Editing a minibinder against a Lactobacillales acetyltransferase

The surface this binder covered on its target, an acetyltransferase from Lactobacillales, had three parts: an exposed strand near the N-terminus, a helix face where nonpolar patches lay among glutamates, and a polar loop beside a second, acidic helix. The binder was a 71-residue miniprotein. All structures and binding effects described here were computed, and none was measured in an experiment.

Target sequence: MRDDVITIRKATAEDASEILAIYAPYVAETTISFEQQVLEVAEFATRITKTLPDYPYYVAQDNKQNILGYAYAGAYNSRVCYNLTAEISIYVKKDVAHRGVGTTLYEVLEEQLKRQHVVNLLSIIAVGNQQSEQFHIKQGFEQVGYFPHVGYKFDRWLDVIWMQKTLQTNLCYPGDFIPFSEF

Starting binder: SDDLIDLDYDFDKLGLSPAQVEIVKDTARNAVKNPRAGNAVAFKLGKDLWQIKKIEYKSGRHKLVDAERIN

Structure prediction before any mutation:
Amino acid sequence: MRDDVITIRKATAEDASEILAIYAPYVAETTISFEQQVLEVAEFATRITKTLPDYPYYVAQDNKQNILGYAYAGAYNSRVCYNLTAEISIYVKKDVAHRGVGTTLYEVLEEQLKRQHVVNLLSIIAVGNQQSEQFHIKQGFEQVGYFPHVGYKFDRWLDVIWMQKTLQTNLCYPGDFIPFSEF
Amino acid sequence: SDDLIDLDYDFDKLGLSPAQVEIVKDTARNAVKNPRAGNAVAFKLGKDLWQIKKIEYKSGRHKLVDAERIN
């Protein structure tokens, strides 16, 4: 009579093959990813290791150590004046009966980014991806932009929306950005 | 669970129900079995977000370094 506890931990390069197996169907079958081809495992591992010095990269696991989803953040822009704004990405394994994986990943990611002095989160969503849009609305994101025909996939033009969540009720300078490696 | 994984922590200080303490213990034991889990795992207890910051092995036991609520 054991409940499945979802645990969130820092990803490593050794997770790349399992994470890529979650990501690959989104590349091949959906507009949720704007990539047209699935990356090699080694290239995907490099994305993880390049993220981790500055930003969190997390996996969600069940009691049997299966990876059920992953989430990460990155810089909105490389210019230093933007470093209190982060872009986030969350992917949950398709065909998963585990409820709350995406929400748990998001909540851990949000709490960590607050500790890093991030003030704004951005998510960029292809129009028509209602599940992703509703997920972000549930987390308190609001649409702040609409970019028509900026993507092209599956022989058609794609519009994107930009969604934002501000992590403070009274906007103030929280201090300088703190890299993830310091945690 | 694996009875060979002996945990070193004062779970009574957490202020959790017996059922929630068992979730913390199971989370710690599961993390020890995973060589990739590293030092920190986070999980939910009801609506609350919790973490175990680090698990150290010493003298045949696995000591939890900070099991605490983080939200």
């Amino acid at each position: 009579m054991r409940d499945d506890v979802i645990t969130i931990r820092k990803a490593t390069a050794e997770d790349a093959s399992e994470i890529l197996a979650i990501y690959a169907p989104y590349v091949a079958e959906t507009t949720i990813s704007f990539e047209q081809q699935v990356l090699e495992v080694a290239e995907f591992a490099t994305r993880i290791t390049k993220t981790l010095p500055d930003y969190p990269y997390y996996v969600a696991q069940d009691n049997k150590q299966n990876i059920l989803g992953y989430a990460y953040a990155g810089a909105y822009n490389s210019r230093v004046c933007y470093n209190l704004t982060a872009e986030i990405s969350i992917y949950v394994k398709k065909d998963v009966a585990h409820r709350g994986v995406g929400t748990t990943l998001y909540e851990v990611l949000e709490e960590q980014l607050k500790r890093q002095h991030v003030v704004n989160l951005l998510s960029i969503i292809a129009v028509g991806n209602q599940q992703s849009e509703q997920f972000h609305i549930k987390q308190g994101f609001e649409q702040v932009g609409y970019f028509p025909h900026v993507g092209y996939k599956f022989d058609r033009w794609l519009d994107v929306i930009w969604m934002q969540k501000t992590l403070q009720t009274n906007l103030c300078y929280p201090g300088d950005f703190i890299p993830f490696s310091e945690f | 669970s694996d009875d060979l994984i002996d945990l070193d922590y004062d779970f009574d200080k957490l202020g959790l129900s017996p059922a929630q303490v068992e979730i913390v213990k199971d989370t710690a034991r599961n993390a020890v079995k995973n060589p990739r889990a590293g030092n920190a795992v986070a999980f939910k207890l009801g609506k609350d977000l919790w973490q175990i910051k680090k698990i150290e092995y010493k003298s045949g036991r696995h000591k939890l370094v900070d099991a605490e609520r983080i939200n």

At the start, binder A42 paired its backbone with target I8, while binder K44 and L49 rested on the target helix carrying T104, E107, V108 and E111. Binder N30 and N34 hydrogen-bonded to the target's polar loop region, and binder R36 formed salt bridges with target D15 and E18. Every edit below was to the binder, and each variant was built on and compared with the current lead, initially the starting design.

L49->N was predicted to be very harmful. The leucine, on the binder's second strand, had lain against target E107, V108 and E111, and with asparagine the binder could not be placed reliably. A small polar amide was probably a poor match for the valine and the nonpolar stems of the glutamates.

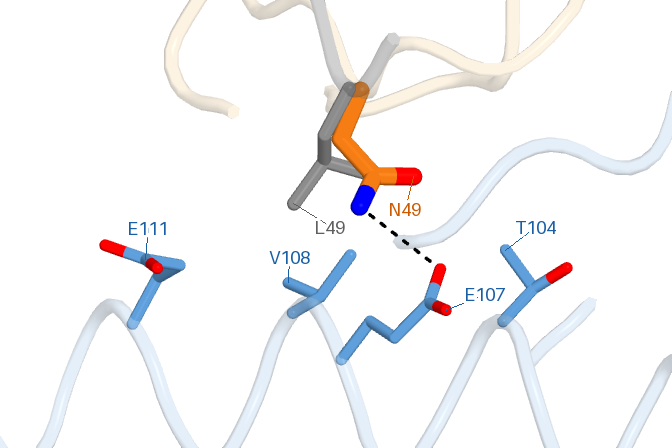
L49->N, with the old side chain in gray, the new one in orange, and target T104, E107, V108 and E111 in blue. Each close-up shows one of several predicted models, with close polar atoms joined by dashes; the text goes by what most predictions agree on, which may be fewer bonds.

N34->A + N71->Y was expected to hurt. Alanine removed the binder loop's hydrogen bonds from position 34 to target Q61 and Q65, while the C-terminal tyrosine left target E111 for E107. Binder R36 also lost its salt bridge to target E18. Either edit could have been responsible, and neither was kept.

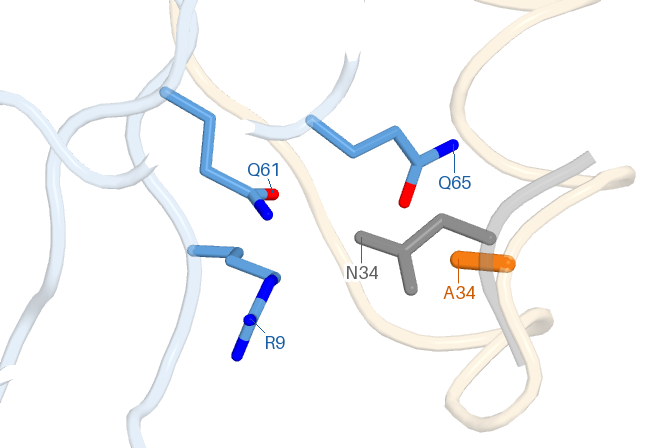
N34->A with target R9, Q61 and Q65.

D26->S + N34->D was predicted to boost binding and became the current lead. Binder D26, in the first helix, had only grazed target R2, and serine made no lasting contact. Aspartate at 34 stayed against target Q65 but gave up the asparagine's hydrogen bonds. The contacts did not explain the gain, though a negative charge near target R9 might have contributed.

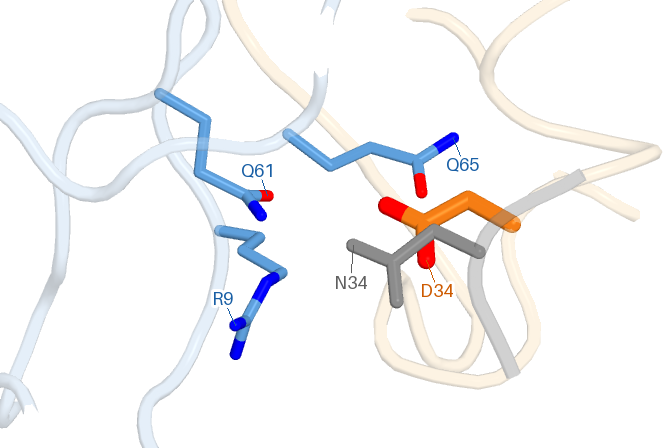
N34->D with target R9, Q61 and Q65.

With R36->A + L49->F, the modelled interface deteriorated severely, leaving no dependable binding mode. Alanine could not replace the loop arginine's salt bridges to target D15 and E18, and phenylalanine changed the shape presented to the target helix. This variant could not separate the two effects.

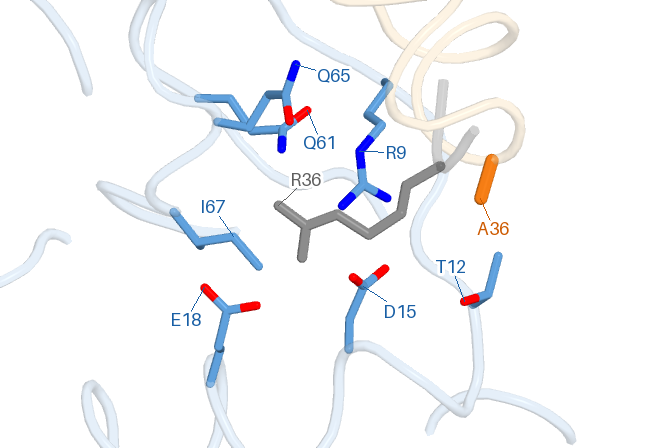
R36->A, overlaid on the earlier pose, with target residues including R9, D15, E18 and Q65.

L49->F alone was computed to be strongly unfavorable. The ring contacted target T104 and E107, abandoning V108 and E111, and binder K44 lost both its contact with target T104 and its salt bridge to E107. Being hydrophobic was evidently not enough, as the larger ring seemed to take the lysine's place.

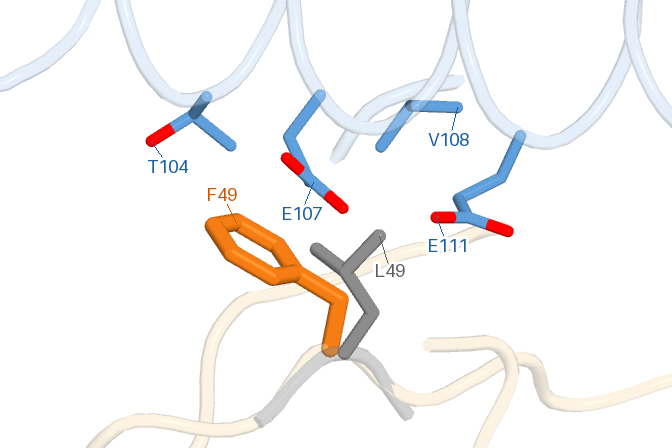
L49->F with target T104, E107, V108 and E111.

The reversion D34->N was predicted to diminish binding, although it restored hydrogen bonds to target Q61 and Q65. Because binder S26 stayed in place, this isolated a preference for aspartate over asparagine. The two are nearly the same size, so charge plausibly mattered more than those bonds.

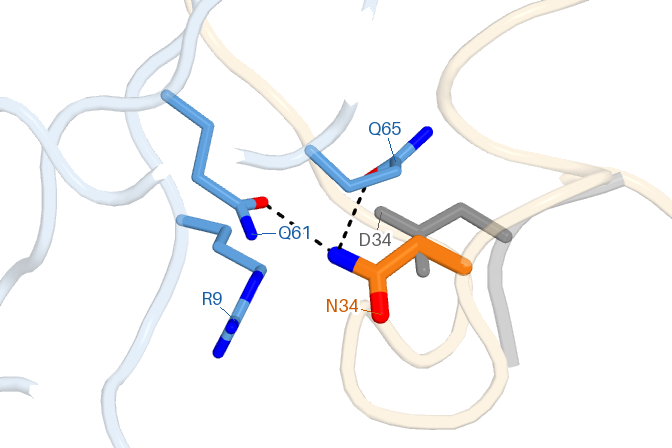
D34->N with target R9, Q61 and Q65.

D34->N + A42->S was predicted to be harmless but brought no gain, so the current lead stood. Asparagine hydrogen-bonded to target Q61. Serine, on the binder's first strand, kept alanine's backbone pairing with target I8 and its contact with V108. It may have offset the cost of asparagine, though the contacts did not show how.

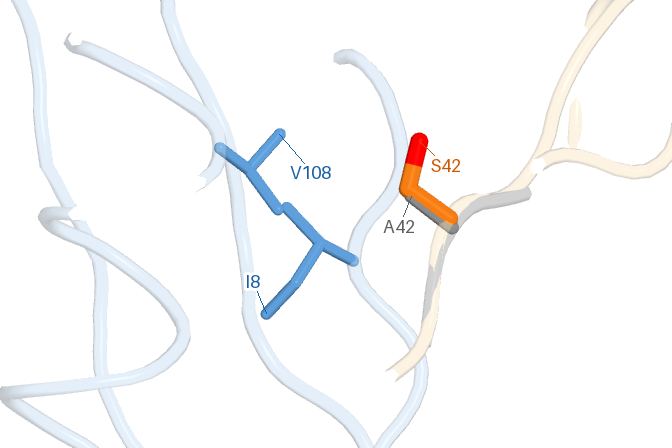
A42->S with target I8 and V108.

L49->Y + I70->Y was expected to hurt badly. Like phenylalanine, tyrosine at 49 moved toward target T104, and binder K44 again lost its hold on the helix. Position 70, in the binder's tail, went from brushing target E111 to contacting V108, E111, Q112 and R115. The repeated pattern pointed to the ring at 49, and the new tail contacts did not rescue the variant.

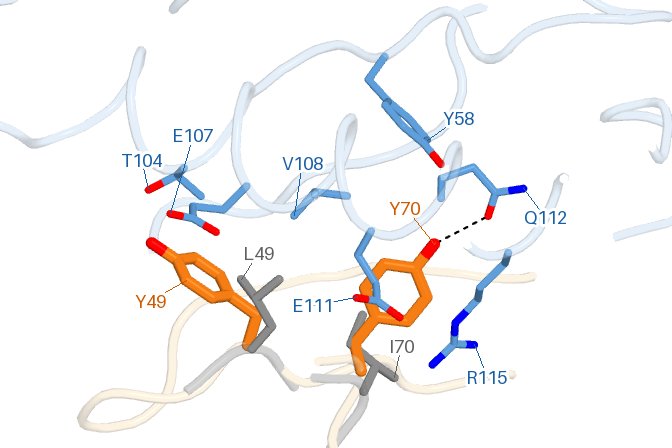
L49->Y + I70->Y with target residues including T104, E107, V108, E111, Q112 and R115.

R36->T + A37->W + K44->M was predicted to diminish binding sharply, and no trustworthy complex emerged. The edits removed the positive charges that had paired with target D15, E18 and E107, and put a bulky ring where alanine had skimmed target R9. Lost charge pairing was a likely cause, but crowding was also possible.

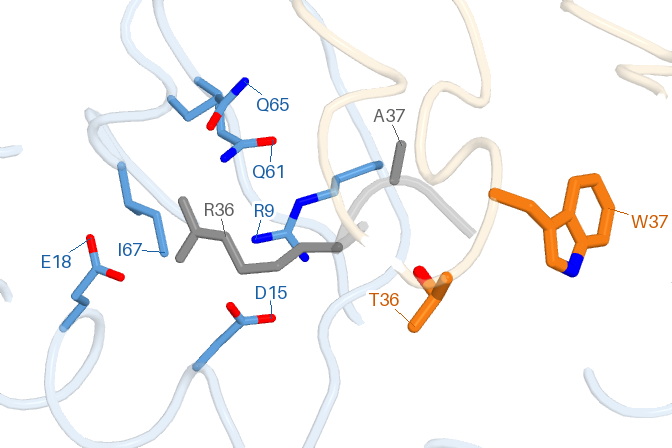
R36->T + A37->W, overlaid on the earlier pose, with target residues including R9, D15 and E18.

R36->Q + N71->R was computed to be highly unfavorable, with the binder's position left uncertain. Glutamine can donate hydrogen bonds but lacks the charge that target D15 and E18 had paired with. An arginine at the C-terminus, where asparagine had touched target E111, preserved the net charge, suggesting that the location of the charge mattered.

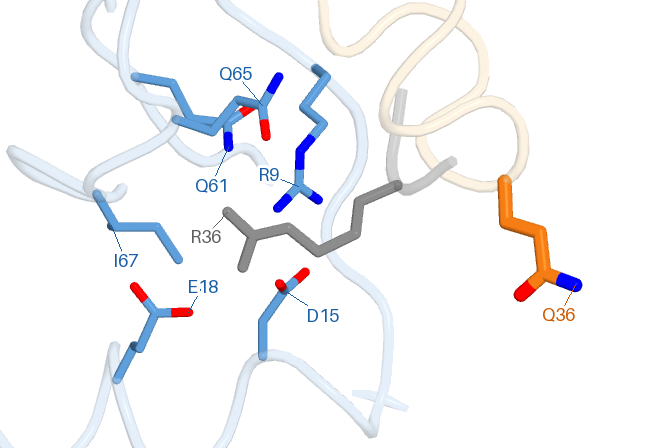
R36->Q, overlaid on the earlier pose, with target residues including D15, E18 and Q65.

For I23->W + K44->S + N71->Y, the modelled interface deteriorated greatly and had no well-defined arrangement. Serine had neither the reach nor the charge of the lysine that lay across target T104 and paired with E107. The other edits added large rings near target V5 and E111, so the blame could not be assigned to one position.

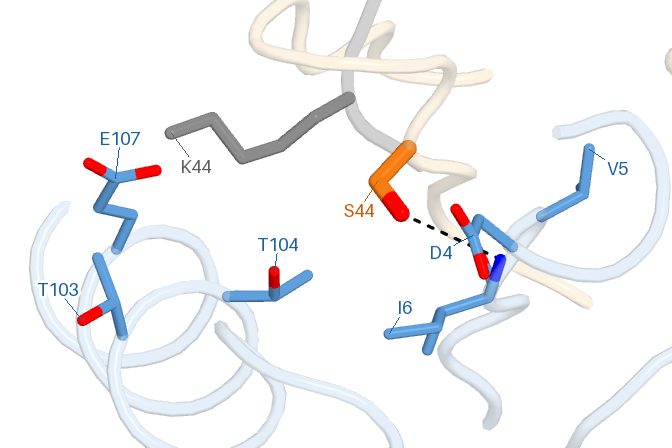
K44->S with target residues including V5, T103, T104 and E107.

R36->L + V41->Y + N71->D was predicted to be very harmful, and the binder again had no reliable placement. Leucine offered no charge to target D15 and E18, tyrosine added bulk where valine had lightly met target T7, I8 and R9, and aspartate put a like charge near target E111. Any of these could have contributed.

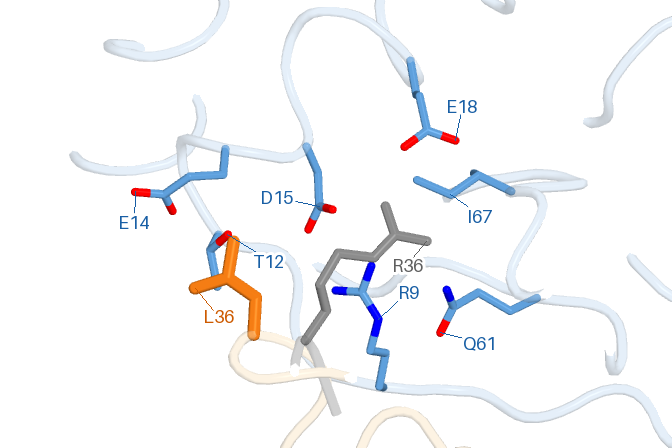
R36->L, overlaid on the earlier pose, with target residues including R9, E14, D15 and E18.

D34->Q + A42->V was computed to be unfavorable. Glutamine kept the contact with target Q65 and added hydrogen bonds to R9 and Q61, while valine preserved the contacts with target I8 and V108. Nothing in those contacts accounted for the decline; the lost negative charge and the branched side chain were both candidates.

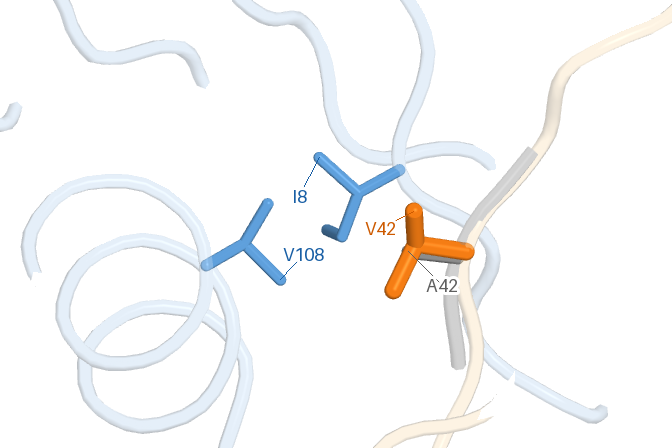
A42->V with target I8 and V108.

G15->D + I55->K + A67->V was expected to help, and all three edits passed into the current lead. They lay in a binder loop, the second strand and the third strand, respectively, and none had steady target contact before or after. An effect on the binder's own fold was conceivable, but the contacts gave no explanation.

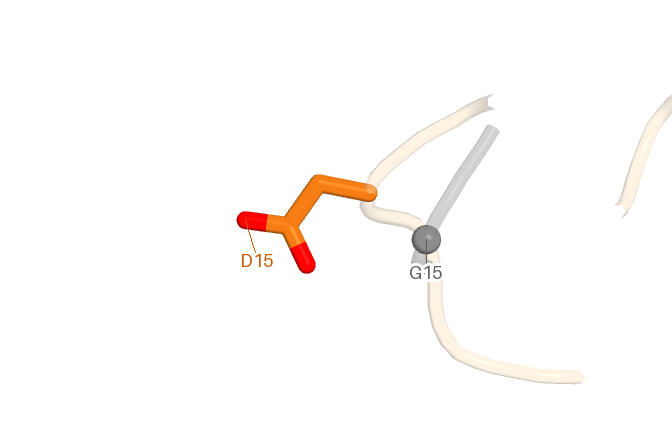
G15->D, with no target residue close enough to be drawn.

With K54->W, the modelled interface improved, and this variant became the current lead. Neither side chain at this second-strand position engaged the target, so the benefit was presumably indirect. A salt bridge between binder D34 and target R9, present in the preceding lead, disappeared, which suggested that this direct pairing was dispensable.

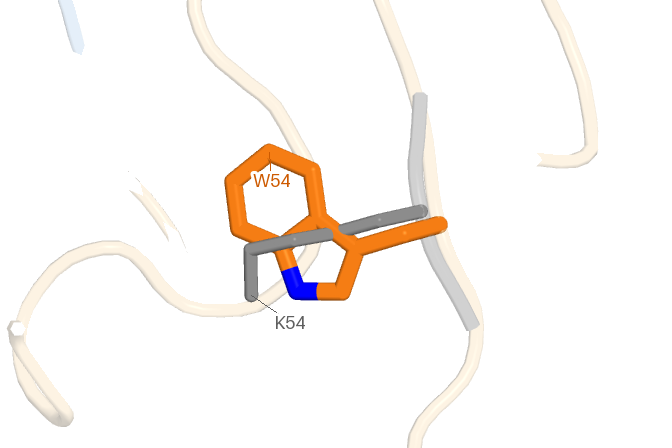
K54->W, with no target residue close enough to be drawn.

S26->E was computed to be roughly neutral and was not carried forward. In the current lead the serine rested against target R2, whereas glutamate made no persistent contact despite its complementary charge. This edge of the interface appeared to contribute little.

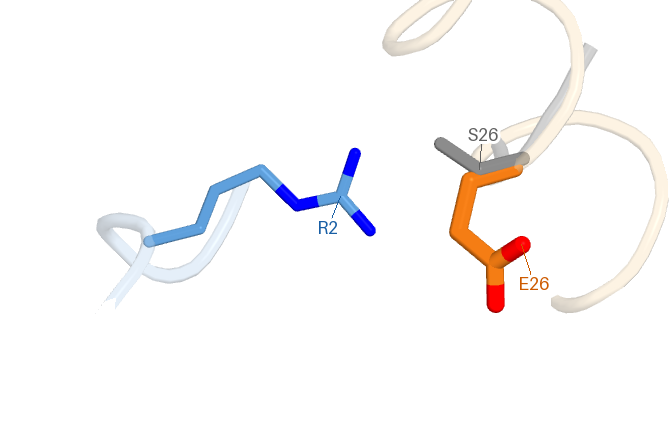
S26->E with target R2.

A42->F + F43->Y was predicted to be harmful. Phenylalanine at 42 retained the backbone pairing and the contact with target V108, and added packing against target I8 and Y58. Tyrosine at 43 kept target T7 but lost V5. Bulk at 42 or the hydroxyl at 43 may have strained the fit between the strands.

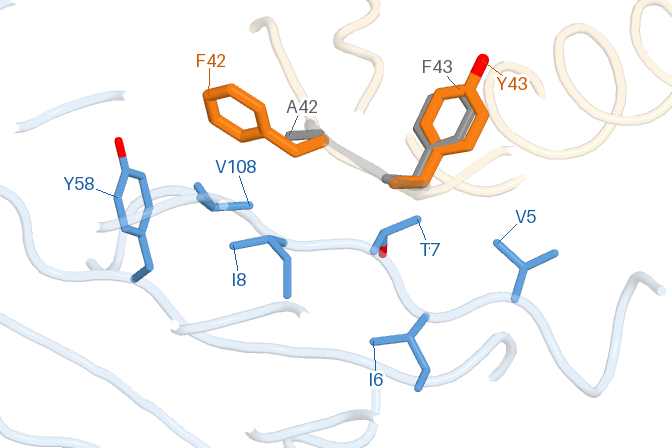
A42->F + F43->Y with target V5, I6, T7, I8, Y58 and V108.

R36->P + N71->Y was expected to hurt severely. Proline touched target R9 but lost the salt bridges to D15 and E18, and tyrosine only skimmed target E107. Binder N30 and D34 also lost hydrogen bonds to target Q65 and Q61, respectively, perhaps because proline reshaped the binder loop.

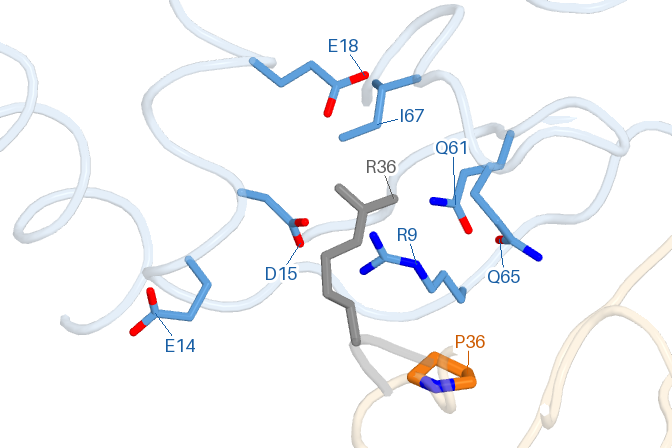
R36->P with target residues including R9, D15, E18, Q61 and Q65.

The best design overall was the lead established by K54->W. It carried G15->D + D26->S + N34->D + K54->W + I55->K + A67->V, which together were predicted to boost binding greatly over the start, with a confidently modelled interface.

Final binder: SDDLIDLDYDFDKLDLSPAQVEIVKSTARNAVKDPRAGNAVAFKLGKDLWQIKWKEYKSGRHKLVDVERIN

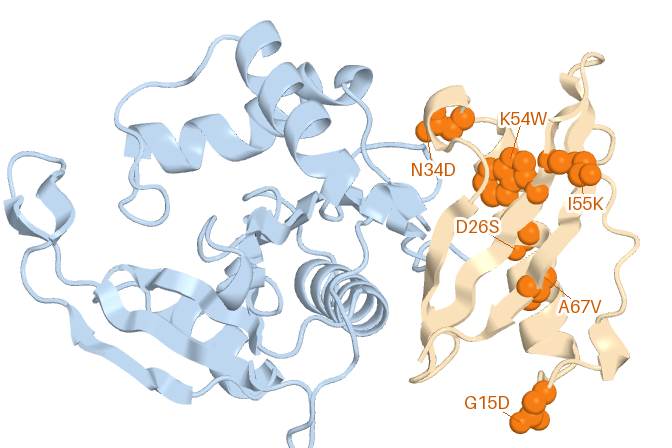
The whole final complex, with the target in pale blue, the binder in pale orange, and side chains that differ from the start as orange spheres.

The predictions favored a binder that held all three parts of the site. Along the target strand, that meant backbone pairing with target I8 from a small residue at binder position 42, alanine or possibly serine, flanked by binder V41 and F43. On the helix face, it meant leucine at binder position 49 against target V108, leaving room for binder K44 to reach target E107. Around the polar loop, it meant binder N30 hydrogen-bonding to target N63 and Q65, aspartate at binder position 34, and binder R36 pairing with target D15 and E18. Every variant that replaced binder R36 or K44 fared far worse, although each also carried other edits.

The clearest things to avoid were asparagine or an aromatic ring at binder position 49, followed by loss of those positive charges and, less certainly, extra bulk at 42. Added contacts were no guarantee of better predicted binding. The computed gains came from keeping the central residues intact while changing the charge at 34 and editing positions away from the interface.